Designing an antibody Fv against a bacterial SCP2 domain

Some protein surfaces ask a binder to do two things at once. This one offers a greasy helical patch, rich in methionine with a phenylalanine and a leucine, which calls for hydrophobic side chains. Around it lie lysines, acids and exposed backbone, which call for charge and hydrogen bonds. The binder has to cover the first without neglecting the second.

The target is an SCP2 domain-containing protein from bacteria, and the binder is an antibody Fv with a heavy chain (HC) and a light chain (LC). Every structure and every outcome below comes from computation; none was measured in a laboratory. Residues are numbered sequentially along each chain as shown, not by an antibody scheme.

Target sequence: MTAQQIFQEKITERLKERADKILAINSIYEFKVTGEASGDSIWTLDLTQPGGKISQGSGGQAKCTVTISVNDLSDIVEKKLNPQMAFMSGKLKVVGDMGLALKLGNIL

Starting binder: VH: EVQLVESGGGVVQPGRSLRLSCAASGFTFSDYNMHWVRQAPGKGPEWVAVIWHDGSATHSADSVKGRFTISRDNSFNTLYLQMNSLGPEDTAVYYCARLEDLKSSGGKQAFAIFWGQGTLVTVSS VL: QSVLTQPPSVSGAPGQRVTISCTGSSSNIGGGEPVHWYQQLPGRAPKLLIFDNNQRASGVPDRFSGSKSGTSASLAITGLQTEDEAYYYCQSFDSSLFSLVFGGGTKVTVL

The predicted pose of the binder on its target:
Amino acid sequence: MTAQQIFQEKITERLKERADKILAINSIYEFKVTGEASGDSIWTLDLTQPGGKISQGSGGQAKCTVTISVNDLSDIVEKKLNPQMAFMSGKLKVVGDMGLALKLGNIL
Amino acid sequence: EVQLVESGGGVVQPGRSLRLSCAASGFTFSDYNMHWVRQAPGKGPEWVAVIWHDGSATHSADSVKGRFTISRDNSFNTLYLQMNSLGPEDTAVYYCARLEDLKSSGGKQAFAIFWGQGTLVTVSS
Amino acid sequence: QSVLTQPPSVSGAPGQRVTISCTGSSSNIGGGEPVHWYQQLPGRAPKLLIFDNNQRASGVPDRFSGSKSGTSASLAITGLQTEDEAYYYCQSFDSSLFSLVFGGGTKVTVL
Repeated sequence: MTAQQIFQEKITERLKERADKILAINSIYEFKVTGEASGDSIWTLDLTQPGGKISQGSGGQAKCTVTISVNDLSDIVEKKLNPQMAFMSGKLKVVGDMGLALKLGNIL
Repeated sequence: EVQLVESGGGVVQPGRSLRLSCAASGFTFSDYNMHWVRQAPGKGPEWVAVIWHDGSATHSADSVKGRFTISRDNSFNTLYLQMNSLGPEDTAVYYCARLEDLKSSGGKQAFAIFWGQGTLVTVSS
Repeated sequence: QSVLTQPPSVSGAPGQRVTISCTGSSSNIGGGEPVHWYQQLPGRAPKLLIFDNNQRASGVPDRFSGSKSGTSASLAITGLQTEDEAYYYCQSFDSSLFSLVFGGGTKVTVL
């Protein structure tokens, strides 16, 4: 899957399923997706809004920045890679608020 | 060949400190989160702590929080555990550990523990 | 106390089948977290036997098998052999503790 398909299709659907948990997070994530032939891309996941908001690019306001390959991110959304184990193993690299990083399992 | 070699174990009195080391080889150490797991005599293992690949964050079990500090030096491929205020309940074999990415059925990624050989810490008066 | 519950011991004669249970909760096995099994011979580090509930690690004989259902997992050893006498530990991940969690271990005795 491409990063755009992952964010605009899979993660969007997951946010609908998890709406009550999203409101409890009330924070902004930034994802750097690596490993695509077109180059790295940046996606903002704004969970401060009802239903969450996904946009391409950095808004500069994320409290938690996540770096992950497109293949590993695809495996997470296809339920082939547990997001908390991706975090524990180091496949999901994090800068910023580690408490928010621990909550990633609720939105992936 | 992946190798994890622990050192620094020994006998210490209660209330004292001890620093464990783990020399890593056979993989790109700075790409992996690293863990400590301990096993008291006759008991099951207990997860102790994790440190992120770049050393930017750590997480520890409640049983050691505030007393133990996990750290790493990526230039020397070495993981550390600083253990303060040791008590008899901390007597265990301490294992350096990495999660090993294993291919499972259906294309799943699974993570099992790759264990070092361990170093024995005995806290006795 | 171990987060996952295992019987302290099981025994069987050579050639028999033994099973080892591993019981967790909704925050680990019951929440869909995988179970791994390790064999520990005396004086040695644990060695991986079964990963992701039912997958045998490289070099592990097919007389070792695993399963998971609900909040519990099981390791089965068929055709029990004297070299199978060891301690066996289950392991999973707990999302509430954000930690790796283990059973207390089961000693397998070959009669």

In the starting model, LC F93, F98 and L100 cover the greasy patch around the target's M85, F87, M88 and L102. The heavy chain reaches across M88 to the target's lysines K80, K91 and K93. This design is the first template, and each variant is compared with the best design so far.

The first variant is HC A57I/LC F98L/LC L100F. In the template, HC A57 packs against the target's M98, LC F98 covers Q84, F87, M88 and L102, and LC L100 touches M88. The combination is inferior by the score, so the template stays. I57 adds contact with V94, but L98 keeps only Q84 and L102, while F100 moves from M88 to M85. The loss of aromatic surface at LC 98 is a plausible reason, though three changes came together.

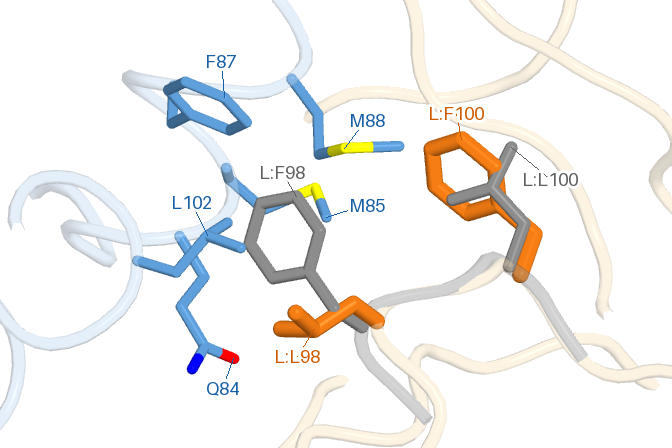
Close-up of LC F98L and LC L100F with the target's Q84, M85, F87, M88 and L102 in blue; the old side chains are gray and the new ones orange. Throughout, dashed lines are the polar contacts of just the one model drawn; the description keeps to bonds found in a majority of the models.

Next comes HC Q109W/LC F98E/LC L100I. HC Q109 hydrogen-bonds to the target's D72, D75 and K91 and packs on L81; LC F98 and L100 sit on the greasy patch as before. Predicted binding is greatly reduced, and the template is kept. W109 retains only the D75 hydrogen bond, E98 touches just L102, and I100 still packs on M88. The salt bridge between HC D101 and the target's K91 also disappears. A negative charge among hydrophobic side chains probably contributes.

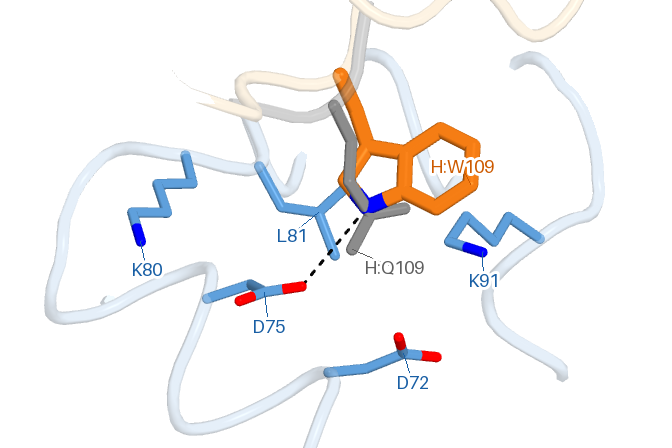
Close-up of HC Q109W with the target's D72, D75, K80, L81 and K91.

The variant HC A57Y/HC K108W/HC F111I works on the heavy chain alone. A57 packs on the target's M98, K108 on K80, and F111 on L81, M85, S89 and K91. Together the changes are computed to be unfavorable, and none is carried forward. Y57 and W108 keep the same partners, while I111 loses L81. Swapping an aromatic ring for a smaller aliphatic side chain at 111 may matter, but the variant cannot isolate it.

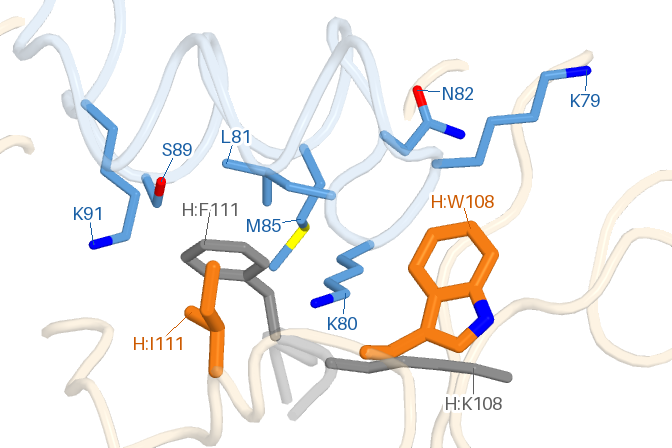
Close-up of HC F111I and HC K108W with the target's K79, K80, L81, N82, M85, S89 and K91.

HC W52S/HC D54N/HC D101E follows. W52 packs on the target's F87, D54 has no lasting contact, and D101 forms a salt bridge with K91. This variant is predicted to improve binding, and all three changes enter the template. S52 and N54 only graze the strand at V94, yet HC S56 now hydrogen-bonds to the backbone of V94, and the backbone of LC S95 to Q84. E101 keeps its negative charge paired with K91. The new hydrogen bonds may outweigh several contacts lost by HC N33, but which change earns the gain is unknown.

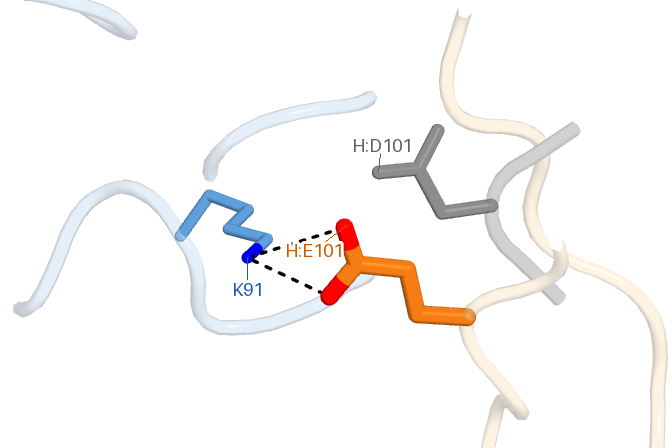
Close-up of HC D101E with the target's K91.

With that template, HC F111Y/LC E33D/LC F93R is tried. F111 packs on the target's M85, S89 and K91, LC E33 hydrogen-bonds to N82, and LC F93 packs on Q84, M85 and M88. The variant is far inferior by the score, and the template stands. Y111 even gains L81, but the shorter D33 loses N82, and R93 trades its contact with M88 for a hydrogen bond to Q84. Placing a positive charge where a phenylalanine met two methionines is a likely part of the problem.

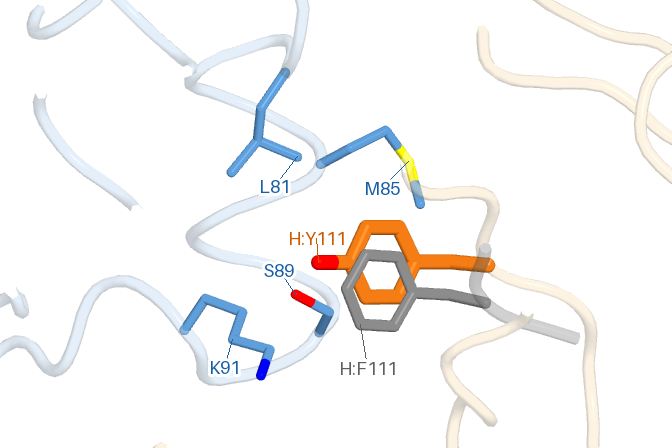
Close-up of HC F111Y with the target's L81, M85, S89 and K91.

In HC H53D/HC S105P, one change faces the target and the other does not: H53 packs on the target's K93, while S105 has no steady contact. Predicted binding is improved, and both changes are kept. D53 forms a salt bridge with K93, P105 still touches nothing, and HC N33 regains its hydrogen bond to the backbone of M88. Opposite charges suit each other at 53, but the contacts do not show whether that pairing or the proline is responsible.

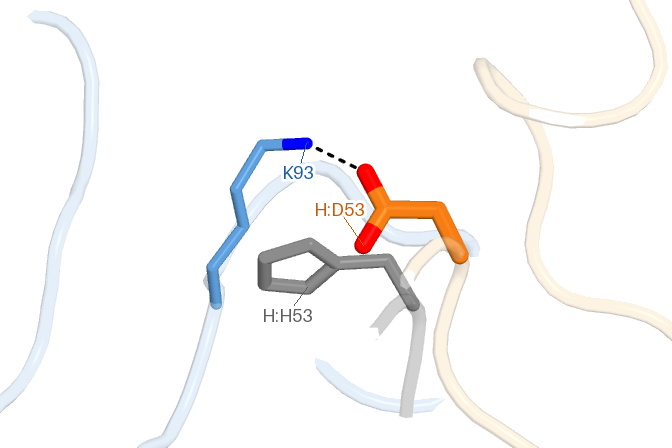
Close-up of HC H53D with the target's K93.

The pair HC N33S/HC A57L comes next. N33 hydrogen-bonds to the backbone of the target's F87 and M88 and packs on S89, while A57 packs on F87. Predicted binding is essentially unchanged, so neither change is adopted. S33 now reaches the backbone of F87 and G90, and L57 spreads over F87, V94 and M98. The added hydrophobic contact looks attractive, and the contacts do not explain why it brings no clear gain.

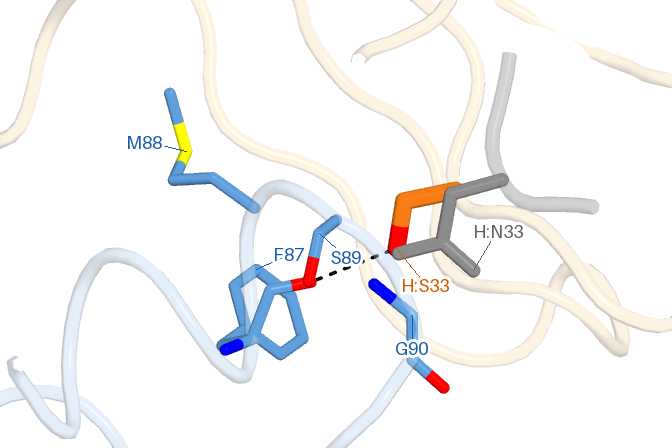
Close-up of HC N33S with the target's F87, M88, S89 and G90.

HC N33S/HC D53H/HC A57L repeats that pair and adds a return to histidine at 53, where the template's aspartate holds its salt bridge with the target's K93. This variant is superior by the score and becomes the template. H53 packs on K93 without the salt bridge, L57 again covers F87, V94 and M98, and S33 pairs backbone to backbone with S89. Because only D53H separates this variant from the previous one, histidine seems to suit this setting better. The salt bridge is evidently not essential here, though the contacts do not say why.

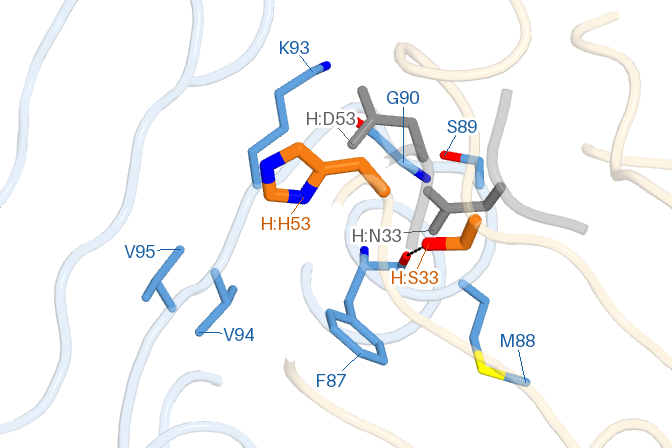
Close-up of HC N33S and HC D53H with the target's F87, M88, S89, G90, K93, V94 and V95.

HC S56N/LC F98W starts from a serine that only grazes the target's V94 and V95, and from the phenylalanine that covers Q84, F87, M88 and L102. The score barely distinguishes it from the template, which is retained. N56 packs on V95 and hydrogen-bonds to the backbone of G96; W98 keeps all four of phenylalanine's partners and adds a hydrogen bond to the backbone of L102. Tryptophan is also large and aromatic, which may be why it is tolerated.

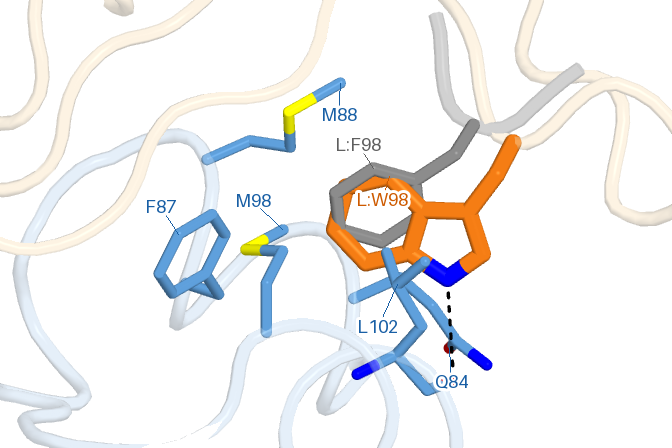
Close-up of LC F98W with the target's Q84, F87, M88, M98 and L102.

In HC L99T/LC S95G, L99 packs on the target's M88 and S89, and S95 hydrogen-bonds to Q84 through its own backbone. The result is computed to be level with the template, and nothing is carried forward. T99 keeps only S89, while G95 makes the same backbone hydrogen bond. That bond needs no side chain, which fits the tolerance for glycine.

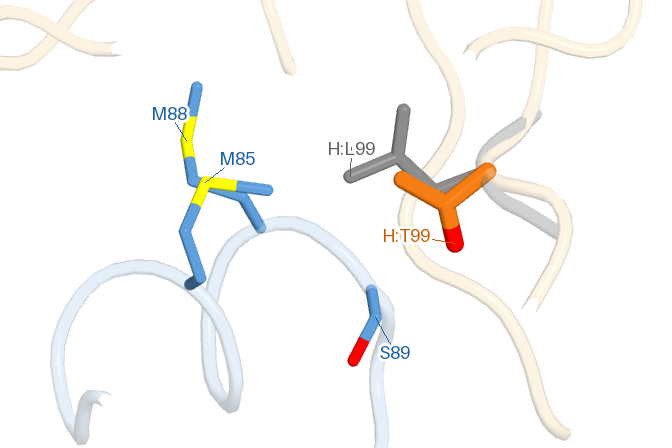
Close-up of HC L99T with the target's M85, M88 and S89.

HC L57G/LC S95Y/LC F98M changes two hydrophobic contacts and one polar one. L57 covers the target's F87, V94 and M98, S95 offers its backbone to Q84, and F98 spans Q84, F87, M88 and L102. The variant is predicted to impair binding and is set aside. G57 merely brushes M98, and M98 of the light chain holds only L102, while Y95 gains a hydrogen bond to N82. Lost hydrophobic contact is the likeliest reason, shared between positions 57 and 98.

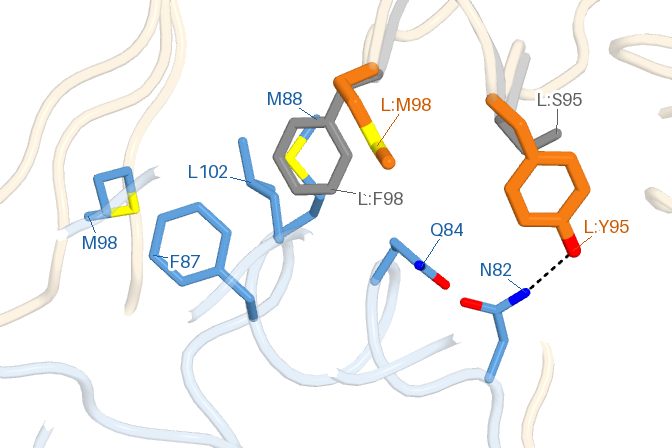
Close-up of LC F98M and LC S95Y with the target's N82, Q84, F87, M88, M98 and L102.

HC L99G/LC F98L/LC S99L again touches the greasy patch: L99 packs on the target's M88 and S89, F98 has its four partners, and LC S99 only skims M88. Predicted binding drops sharply, and the template remains. The model does not settle on a reliable arrangement, so the new contacts cannot be read. Losing bulk at HC 99 and the ring at LC 98 may both contribute.

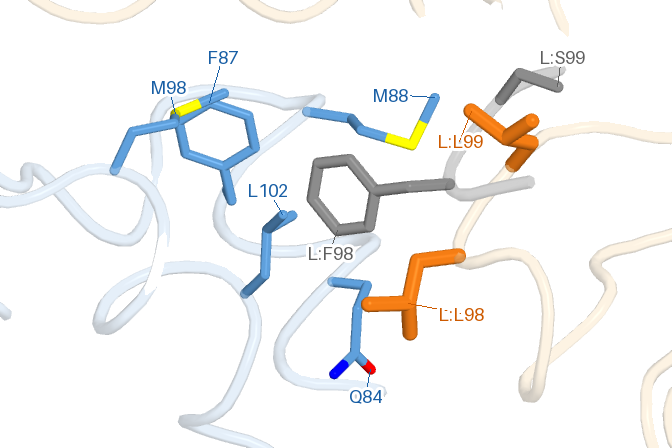
Close-up of LC F98L and LC S99L with the target's Q84, F87, M88, M98 and L102.

HC Q109I/LC S95D removes an amide that hydrogen-bonds to the target's D72, D75 and K91, and puts an acid where S95 makes its backbone bond to Q84. Even so, the score hardly moves, and the template is unchanged. I109 keeps its backbone pairing with K80 and its packing on L81; D95 only grazes Q84. The retained contacts may be enough to hold this edge.

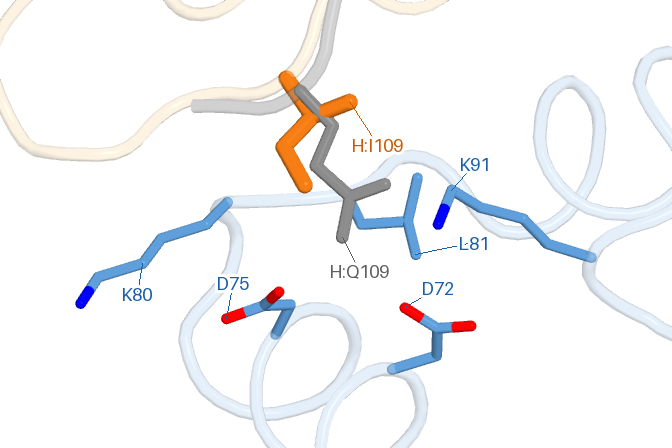
Close-up of HC Q109I with the target's D72, D75, K80, L81 and K91.

For HC L57M/HC F111H, the template has L57 on the target's F87, V94 and M98, and F111 on L81, M85, S89 and K91. It comes out about equal to the template, so neither change is kept. M57 touches more residues, including V95, G96 and A101, while H111 loses L81. Methionine is hydrophobic like leucine, and histidine keeps an aromatic ring, which may explain the even result.

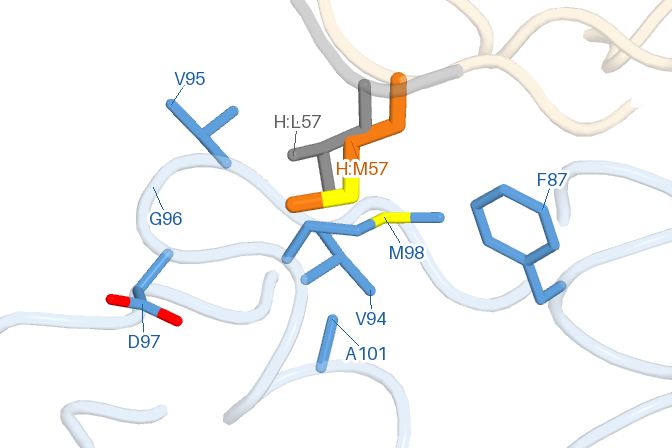
Close-up of HC L57M with the target's F87, V94, V95, G96, D97, M98 and A101.

HC Y32K/LC L100I pairs a residue that grazes the target's S89 and G90 with one that packs on M88. No clear difference in predicted binding appears, and the template stays. K32 grazes the same two residues, and I100 still packs on M88. Leucine and isoleucine are close in size and greasiness, so the second change is plausibly neutral.

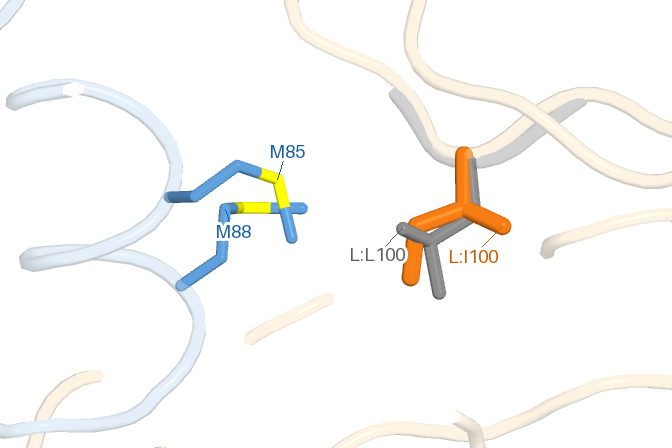
Close-up of LC L100I with the target's M85 and M88.

The variant HC D31S/HC S52D/LC F98R alters D31, which grazes the target's S89, G90 and K93; S52, which packs on F87; and F98, on its usual four partners. It is computed to be strongly unfavorable and is not adopted. S31 still grazes G90 and K93, and D52 still packs on F87, but R98 keeps only L102. A positive charge is a poor substitute for an aromatic ring on this greasy surface, which probably accounts for part of the loss.

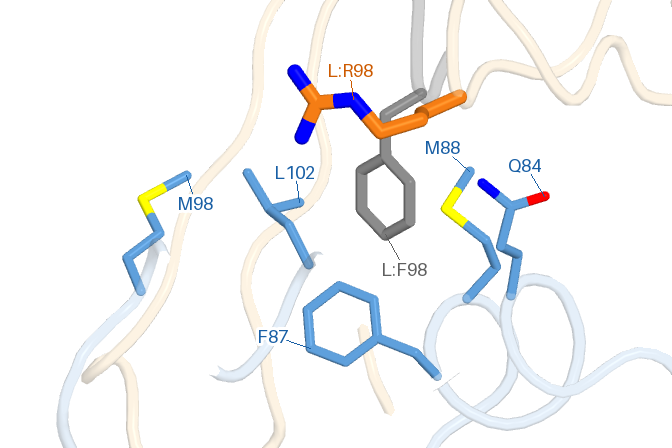
Close-up of LC F98R with the target's Q84, F87, M88, M98 and L102.

The best design is therefore the HC N33S/D53H/A57L variant. Relative to the start it carries HC N33S, W52S, D54N, A57L, D101E and S105P, with histidine back at 53 and the light chain unchanged. Its predicted binding is much improved over the starting design.

Final binder: VH: EVQLVESGGGVVQPGRSLRLSCAASGFTFSDYSMHWVRQAPGKGPEWVAVISHNGSLTHSADSVKGRFTISRDNSFNTLYLQMNSLGPEDTAVYYCARLEELKSPGGKQAFAIFWGQGTLVTVSS VL: QSVLTQPPSVSGAPGQRVTISCTGSSSNIGGGEPVHWYQQLPGRAPKLLIFDNNQRASGVPDRFSGSKSGTSASLAITGLQTEDEAYYYCQSFDSSLFSLVFGGGTKVTVL

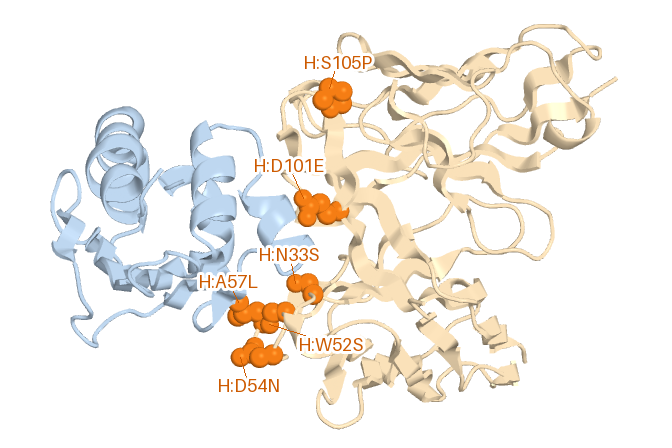
The whole final complex, with the target in pale blue, the binder in pale orange and the side chains that differ from the start as orange spheres.

What do the predictions favor on this target? First, a large aromatic at LC 98, over Q84, F87, M88 and L102. Phenylalanine and tryptophan hold up, while every variant with leucine, methionine, glutamate or arginine there loses, always with other changes alongside. LC 100 suits leucine or isoleucine against M88, and LC F93 is best left hydrophobic, since its one replacement, arginine, sits in a heavily losing variant.

On the heavy chain, position 57 favors a flexible hydrophobic side chain, leucine or methionine, against F87, V94 and M98; glycine, isoleucine and tyrosine appear only in losing combinations. Position 111 favors an aromatic, with phenylalanine the safe choice. An acid at 101 answers K91, and histidine at 53 seems to suit K93 better than aspartate once S33 and L57 are present. Serine at 33 serves the exposed backbone around F87 and S89.

Some positions are forgiving: HC 109 accepts isoleucine despite losing its side-chain hydrogen bonds, and LC 95 accepts glycine or aspartate. The clearest thing to avoid is a charged side chain in the middle of the greasy patch. Polar and charged groups belong at its rim, beside the lysines and the open backbone.